A lysine on a loop of the target, held between acidic side chains of the starting nanobody, was the most distinctive residue of this site. The target was a TfoX C-terminal domain-containing protein from Planctomycetota. Every structure and every effect on binding described here came from computation, with nothing measured at the bench.

Target sequence: MLTWACVGESSMSSKIRMLRNIGPLSSRWLRDAGLIFVDQLRSLGPVAVYQLLQSKGYPVSRNLLWALAAGLQDRDWRELTLDEKSQLEKQLLE

Starting nanobody (VHH): QVQLQESGGGLVQAGGSLRLSCAVSGSIFSTLDMDWYRQAPGKQRELVASLLSSGIAFYADSVKGRFTITRDNAKNTVYLQMNSLKPEDTAVYYCHAEEYPGDPYKPPYFYWGQGTQVTVSS

The two are predicted to dock like this:
């Protein structure tokens, strides 16, 4: 137990870049911000992740927020209802 | 051009060990995120282990504690040490690399090896 694997070893989910709705550029920005695996995204929640990318100056739009939220549910982001989007928007304003 | 070549696969009895190697050429190896994937017949390819350029390693729950991913930057090679092998580990194992350009507005590049067969008999 003296290898790189013992240092930083943690449980792994699928990579965010494989998540539905997430393209290579968005996954690059997430990785550069320290977010590689879906479990990290699920733990923080889509609103906090969206705000993190905004705070780092990435040119993200609300479509990314929809993509993250829907992707965690294995849904197309265009299937989010107005009510679901409104709930996400309320979290952004707090 | 980045090329990945796997080796070290073969037939092994359950409980045995194998070490897979993936030699990488055509890029600055120390800056790559390196992965091992596997694909059993009739199943989708799945991520087994990931070793970020930062040195942090991640493992699928099914292999955690049994598999170890390491890299040797002097040899431009990533390894997958597979211990306590089970018949369910039988698959083609693929090396995968993610290359991140310096410009953060450019998407990453992805590269795949050809695969190496691992067969675990009961």
């Amino acid at each position: 137990m003296l290898t790189w694997a013992c240092v930083g070893e943690s449980s792994m989910s699928s990579k965010i870049r494989m998540l539905r709705n997430i393209g290579p550029l968005s996954s690059r920005w997430l990785r550069d911000a320290g977010l590689i695996f879906v479990d990290q995204l699920r733990s923080l929640g889509p609103v906090a992740v969206y705000q993190l990318l905004q705070s780092k100056g990435y040119p993200v739009s609300r479509n990314l927020l929809w993509a993250l939220a829907a992707g965690l549910q294995d849904r197309d982001w265009r299937e989010l209802t107005l009510d679901e989007k409104s709930q996400l928007e309320k979290q952004l304003l707090e | 051009q980045v090329q990945l070549q796997e080796s070290g696969g073969g037939l092994v009895q359950a409980g045995g060990s194998l070490r897979l190697s993936c030699a990488v050429s055509g890029s600055i190896f120390s800056t790559l995120d390196m992965d091992w994937y596997r694909q059993a017949p009739g199943k989708q390819r799945e991520l087994v282990a990931s070793l970020l350029s930062s040195g942090i390693a991640f493992y699928a729950d099914s292999v955690k504690g049994r598999f170890t991913i390491t890299r040797d930057n002097a040899k431009n090679t990533v390894y997958l040490q597979m211990n306590s092998l089970k018949p369910e580990d039988t698959a083609v194992y693929y090396c995968h690399a993610e290359e991140y350009p310096g410009d953060p507005y450019k998407p990453p590049y992805f590269y795949w090896g050809q695969g190496t067969q691992v067969t675990v008999s009961s």

Numbering runs sequentially along each chain, without an antibody scheme, which makes that lysine K15.

## Candidate 1: P101→W

In the nanobody's CDR3, P101 made a backbone hydrogen bond to target R28. Swapping it for tryptophan left predicted binding about the same, so the starting design remained the running best. W101 only grazed R28, which suggests that the hydrogen bond was dispensable in this setting.

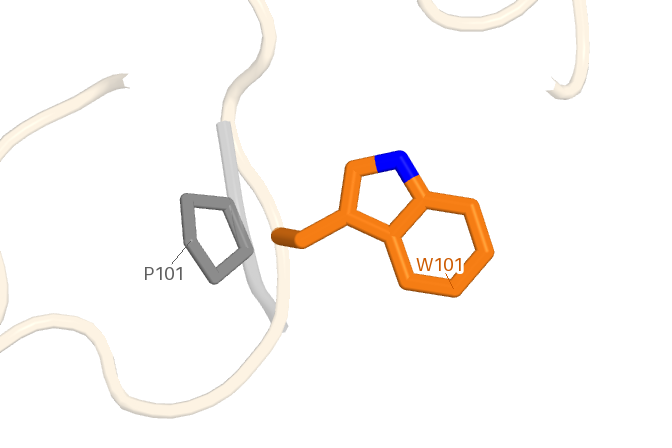
P101→W, with the old side chain in gray and the new one in orange; target residues, blue in these close-ups, are too distant to appear here. Only one of the repeated predictions is pictured each time, with dashes for its possible hydrogen bonds; the discussion ignores those that don't recur across predictions.

## Candidate 2: E98→Q

E98, also in CDR3, formed salt bridges with target K15 and R17 and lay against R17. The glutamine version was a poorer predicted binder. It could not be placed reliably on the target. Glutamine has nearly the shape of glutamate, so the missing negative charge was the likely cause.

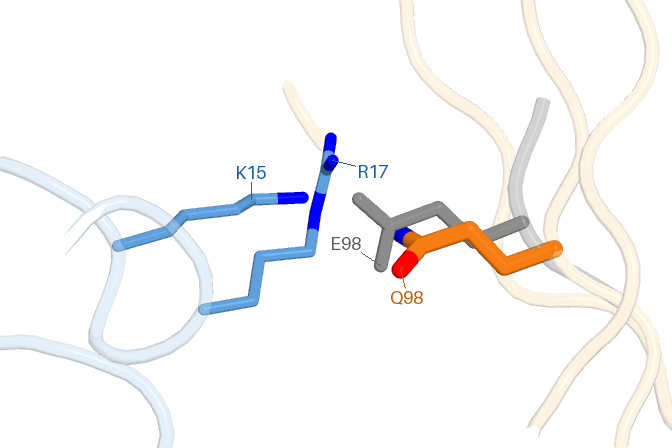
E98→Q, shown with target K15 and R17.

## Candidate 3: P101→T

Threonine replaced the CDR3 proline whose backbone bonded to target R28. The result was neither a better nor a poorer predicted binder. The bond survived in a shifted pose, and binder Y105 came to rest on target L25. A main-chain bond need not depend on the side chain, which may explain the tolerance.

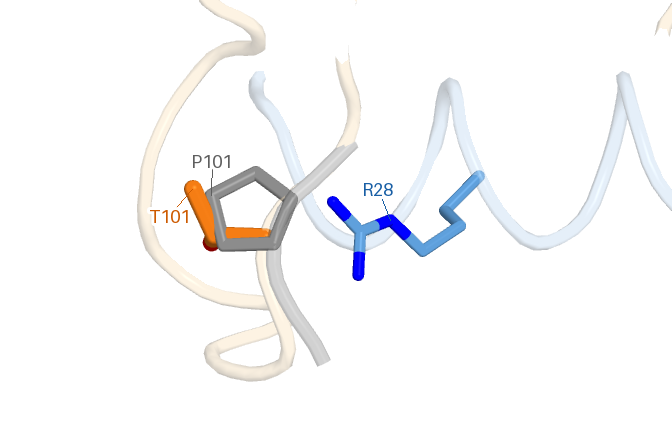
P101→T beside target R28.

## Candidate 4: S54→Y

S54 in CDR2 had no consistent contact with the target. Putting tyrosine there made little difference to predicted binding. The pose moved and the ring brushed target R31 and G34, probably too lightly to bury useful surface.

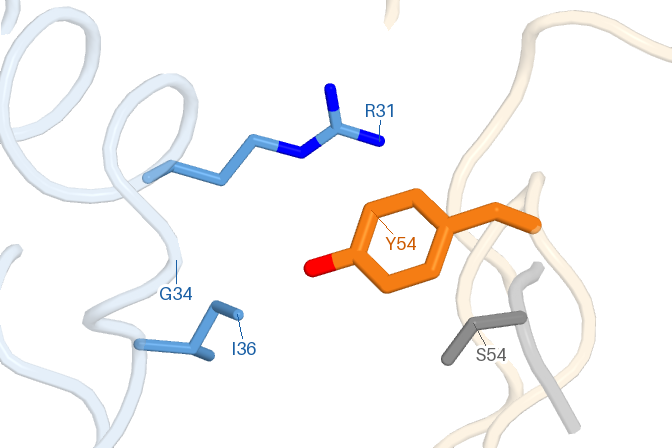
S54→Y, with target R31, G34 and I36.

## Candidate 5: D103→N

This mutation removed the charge from CDR3 residue D103, which made a backbone hydrogen bond to target R28. Predicted binding held level. N103 kept the bond despite a change in pose, so the carboxylate had apparently contributed little.

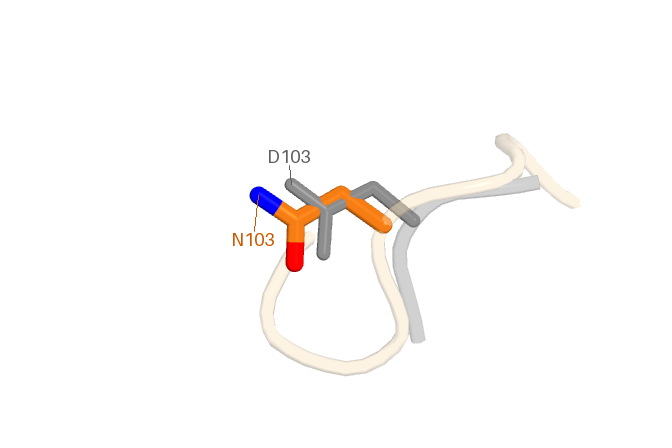
D103→N, with no target residue near enough to be drawn.

## Candidate 6: Y100→D

The ring of Y100 in CDR3 rested against R28 and R31, both on a target helix. Aspartate in its place gave a poorer predicted binder, with no dependable pose. An acid might seem a natural partner for arginines, but this one may have surrendered the ring's packing without placing its charge well. The target's own D32 nearby could also have repelled it.

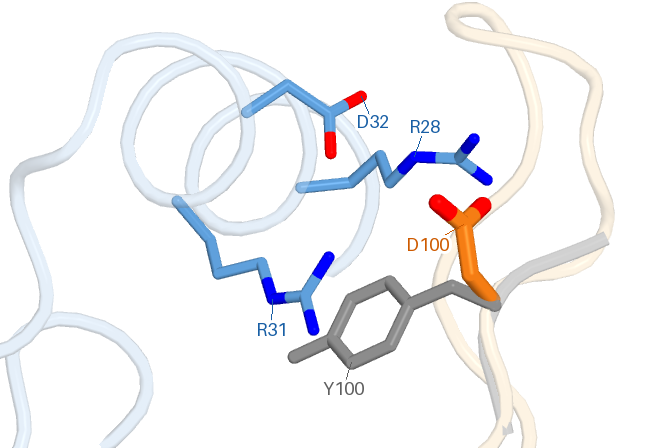
Y100→D overlaid on the earlier pose, with target R28, R31 and D32.

## Candidate 7: Y105→I

Y105 in CDR3 leaned on target W29 and P59. With isoleucine there, the nanobody was about as good a predicted binder as before. It settled differently, leaving I105 just skimming target P24. The original aromatic contacts therefore seemed unnecessary.

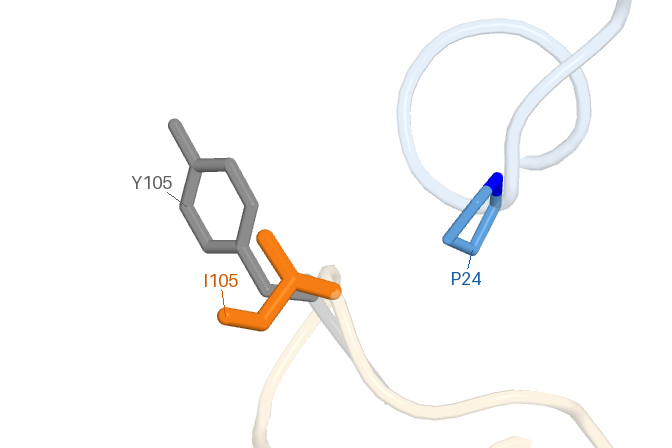
Y105→I near target P24.

## Candidate 8: S53→R

S53 in CDR2 made only glancing contact with target R31. Changing it to arginine had no clear effect on predicted binding, although R53 formed a salt bridge with target D32. The cost of desolvating and ordering a long side chain may have cancelled the gain.

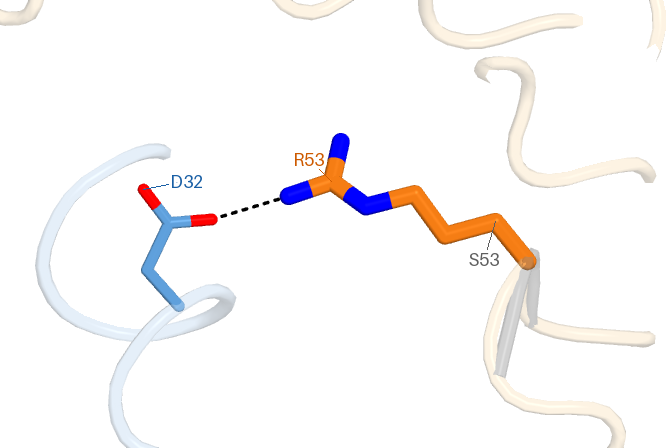
S53→R, shown with target D32.

## Candidate 9: P104→E

P104 in CDR3 had a backbone hydrogen bond to target W29. The glutamate variant roughly matched the running best as a predicted binder. Its pose shifted, but the same bond formed and the new charge found no salt-bridge partner, consistent with a position working through its main chain.

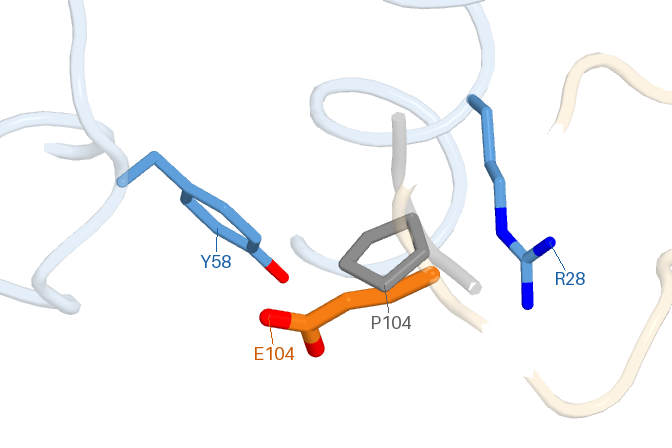
P104→E, with target R28 and Y58.

## Candidate 10: F58→A

F58 in CDR2 sat against M12 and F37 in the target's loops. Trimming it to alanine produced a better predicted binder, which became the running best.

In the adjusted pose, A58 touched target I36 and F37. Other parts of CDR2 made new contacts: S50 with target I36, L52 with target R31, and I56 with target G34. The phenyl ring had probably acted as a spacer, making contacts of its own while holding its neighbors off the surface.

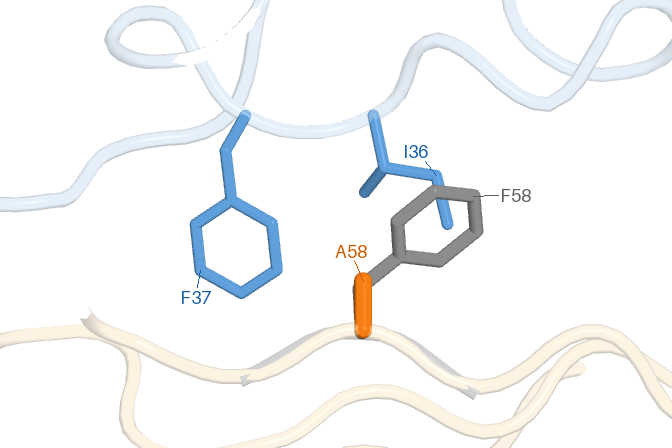
F58→A beside target I36 and F37.

## Candidate 11: Y100→N

With A58 in place, asparagine replaced the CDR3 tyrosine that lay on target R28 and R31. This was a far better predicted binder, and the mutation was carried forward.

N100 still rested on R28 and now hydrogen-bonded to it. Binder S53 gained a hydrogen bond to target R31, and framework L47 gained hydrogen bonding to target S13, including a link between their backbones. Binder D103 lost its bond to R28. Smaller size alone could hardly explain the gain, given the result with aspartate. A compact, neutral amide seems to have suited R28 while letting distant parts of the interface engage.

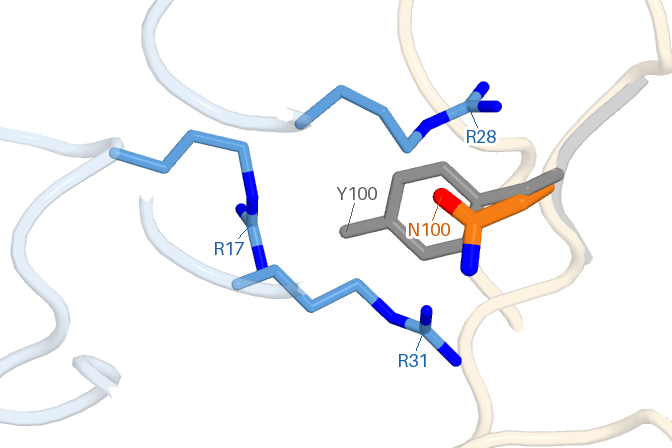
Y100→N, with target R17, R28 and R31.

## Candidate 12: D33→E

D33 in CDR1 was salt-bridged to target R31. Lengthening it to glutamate made the nanobody a far poorer predicted binder, and no trustworthy pose emerged. Since the charge was unchanged, the extra methylene probably carried the carboxylate out of position or crowded the interface.

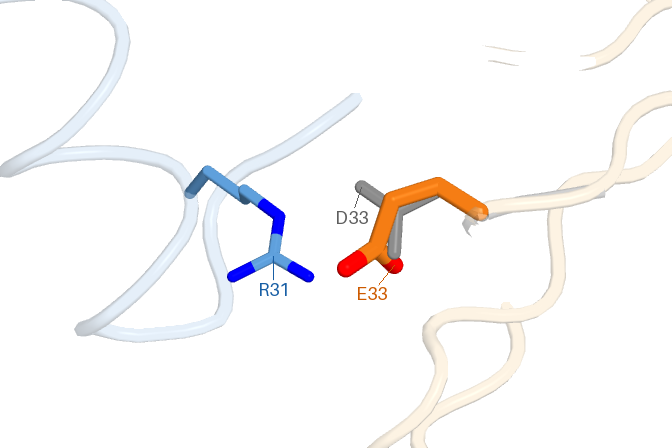
D33→E overlaid on the earlier pose, with target R31.

## Candidate 13: A58→K

Lysine went into CDR2 in place of A58, which touched target F37. A much poorer predicted binder resulted.

K58 kept the F37 contact and reached target D39 for a salt bridge, and binder Y37 gained a hydrogen bond to target R17. However, the pose moved. Binder L47 lost its backbone-to-backbone bond with target S13, binder S50 traded target I36 for F37, and binder L52 left target R31. As with phenylalanine, bulk here seems to have disturbed the surrounding fit, at a cost the salt bridge could not repay.

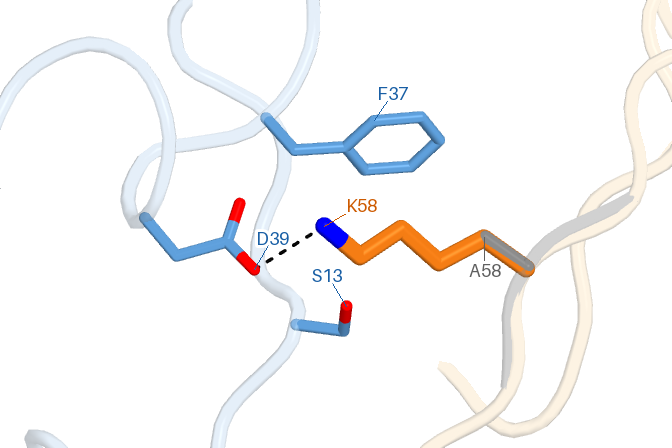
A58→K, with target S13, F37 and D39.

## Candidate 14: E98→I

In the running best, E98 of CDR3 lay against target K15 and paired with the charges of K15 and R17. Isoleucine made for a far poorer predicted binder whose placement was uncertain. A hydrocarbon side chain presumably left those positive charges poorly compensated, in line with the glutamine result.

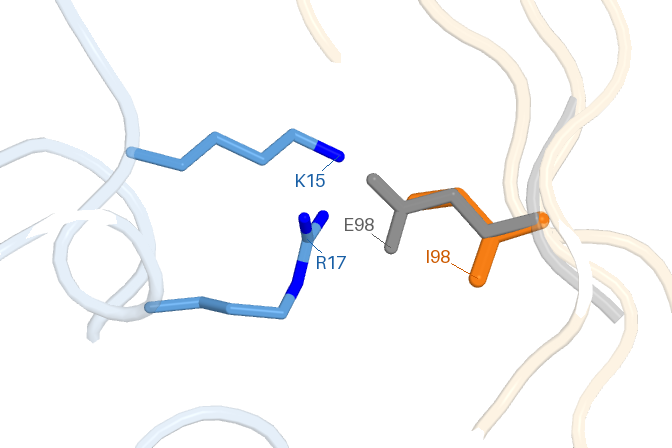
E98→I overlaid on the earlier pose, with target K15 and R17.

## Candidate 15: F110→E

F110 in CDR3 rested its ring against target R17. The glutamate variant was a better predicted binder and took over as the running best, retaining A58 and N100.

E110 formed a salt bridge with R17, and the backbone of binder P104 gained a hydrogen bond to that of target L25. Arginine can pair with either a ring or a carboxylate, but this basic patch apparently favored the charge.

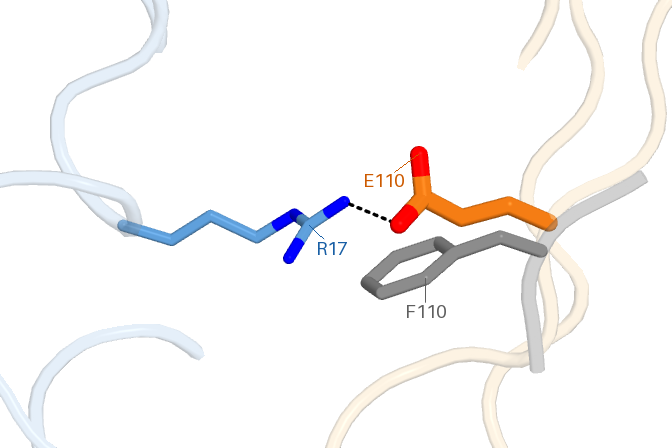
F110→E beside target R17.

## Candidate 16: P101→Y

P101 in CDR3 still had its backbone hydrogen bond to target R28 when tyrosine replaced it. The candidate came out a poorer predicted binder.

Y101 found no lasting contact. Binder P104 lost both its backbone bond and its packing with target L25, although binder N100 gained contact with target R31. Tryptophan had been tolerated in the starting design, so bulk alone was an unlikely explanation. Proline may have become more useful once the loop was arranged against L25.

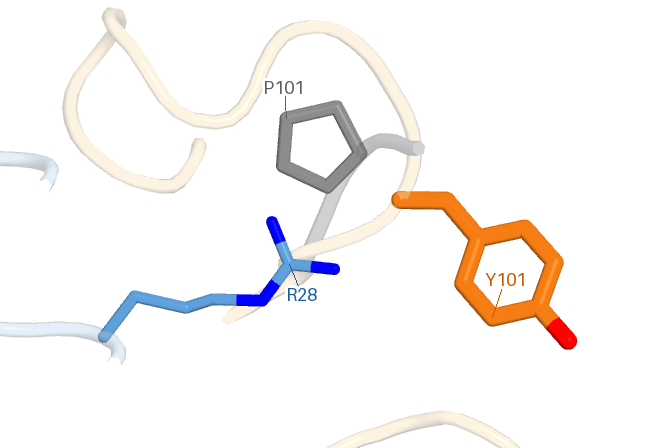
P101→Y, shown with target R28.

## Candidate 17: E98→D

This mutation shortened the CDR3 glutamate that bridged target K15 and R17, keeping its charge. It yielded a far poorer predicted binder.

D98 paired only with R17, and the pose changed. Framework Q44 came away from target M12, and binder L47 lost its hydrogen bonding to target S13. New bonds elsewhere, including binder S50 to target K15, did not compensate. Spanning both basic residues appears to have required the full reach of glutamate.

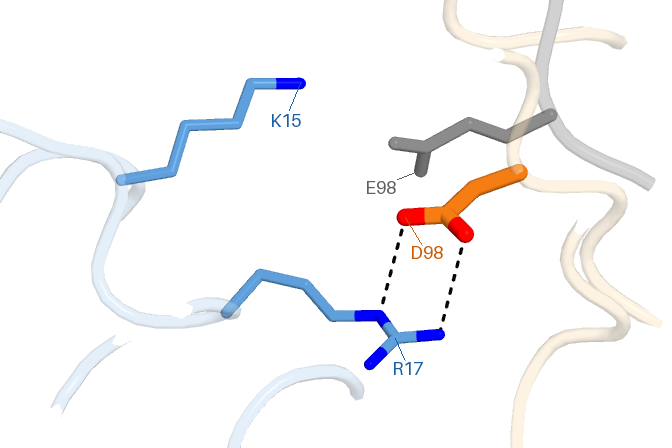
E98→D, with target K15 and R17.

## Candidate 18: S50→Y

S50 in CDR2 nestled against target I36. With tyrosine there, the nanobody was a much poorer predicted binder.

Y50 touched target K15, I36 and F37, and binder Y37 gained a hydrogen bond to K15. Yet the pose shifted, separating binder Q44 from target M12 and breaking the bonds between binder L47 and target S13. The ring likely wedged the framework away from that loop.

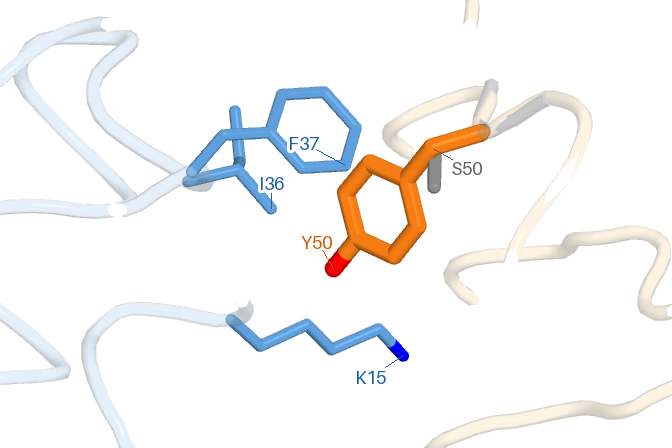
S50→Y, with target K15, I36 and F37.

## The overall best

Candidate 15, carrying F58→A, Y100→N and F110→E, finished on top. It was a far better predicted binder than the start, with a confidently modelled interface.

Final sequence: QVQLQESGGGLVQAGGSLRLSCAVSGSIFSTLDMDWYRQAPGKQRELVASLLSSGIAAYADSVKGRFTITRDNAKNTVYLQMNSLKPEDTAVYYCHAEENPGDPYKPPYEYWGQGTQVTVSS

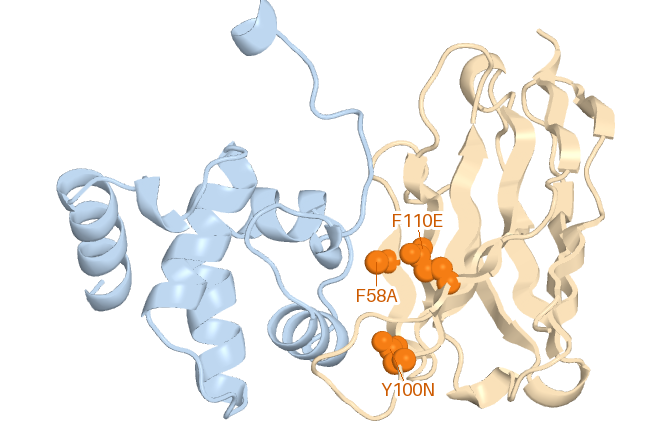
The final complex, with the target in pale blue, the binder in pale orange and the side chains changed from the start as orange spheres.

## What this target wanted

The predictions favored precisely placed acids opposite the target's basic residues: binder D33 facing R31, D35 facing K15, E98 spanning K15 and R17, and E110 facing R17. Length mattered along with charge, since exchanging aspartate and glutamate at binder position 33 or 98 was very costly. At binder position 100, facing target R28, neutral asparagine was preferred to both tyrosine and aspartate.

Opposite target I36 and F37, the predictions favored small side chains, with serine at binder position 50 and alanine at 58. Larger replacements made attractive local contacts but disrupted the backbone pairing of framework L47 with target S13. Proline was worth keeping at binder position 101 in the improved design, while positions 53, 54 and 103 to 105 tolerated the substitutions tried in the starting one.

For predicted binding, the things to avoid were neutralizing or shortening E98, lengthening D33, and adding bulk where CDR2 sat close against the target.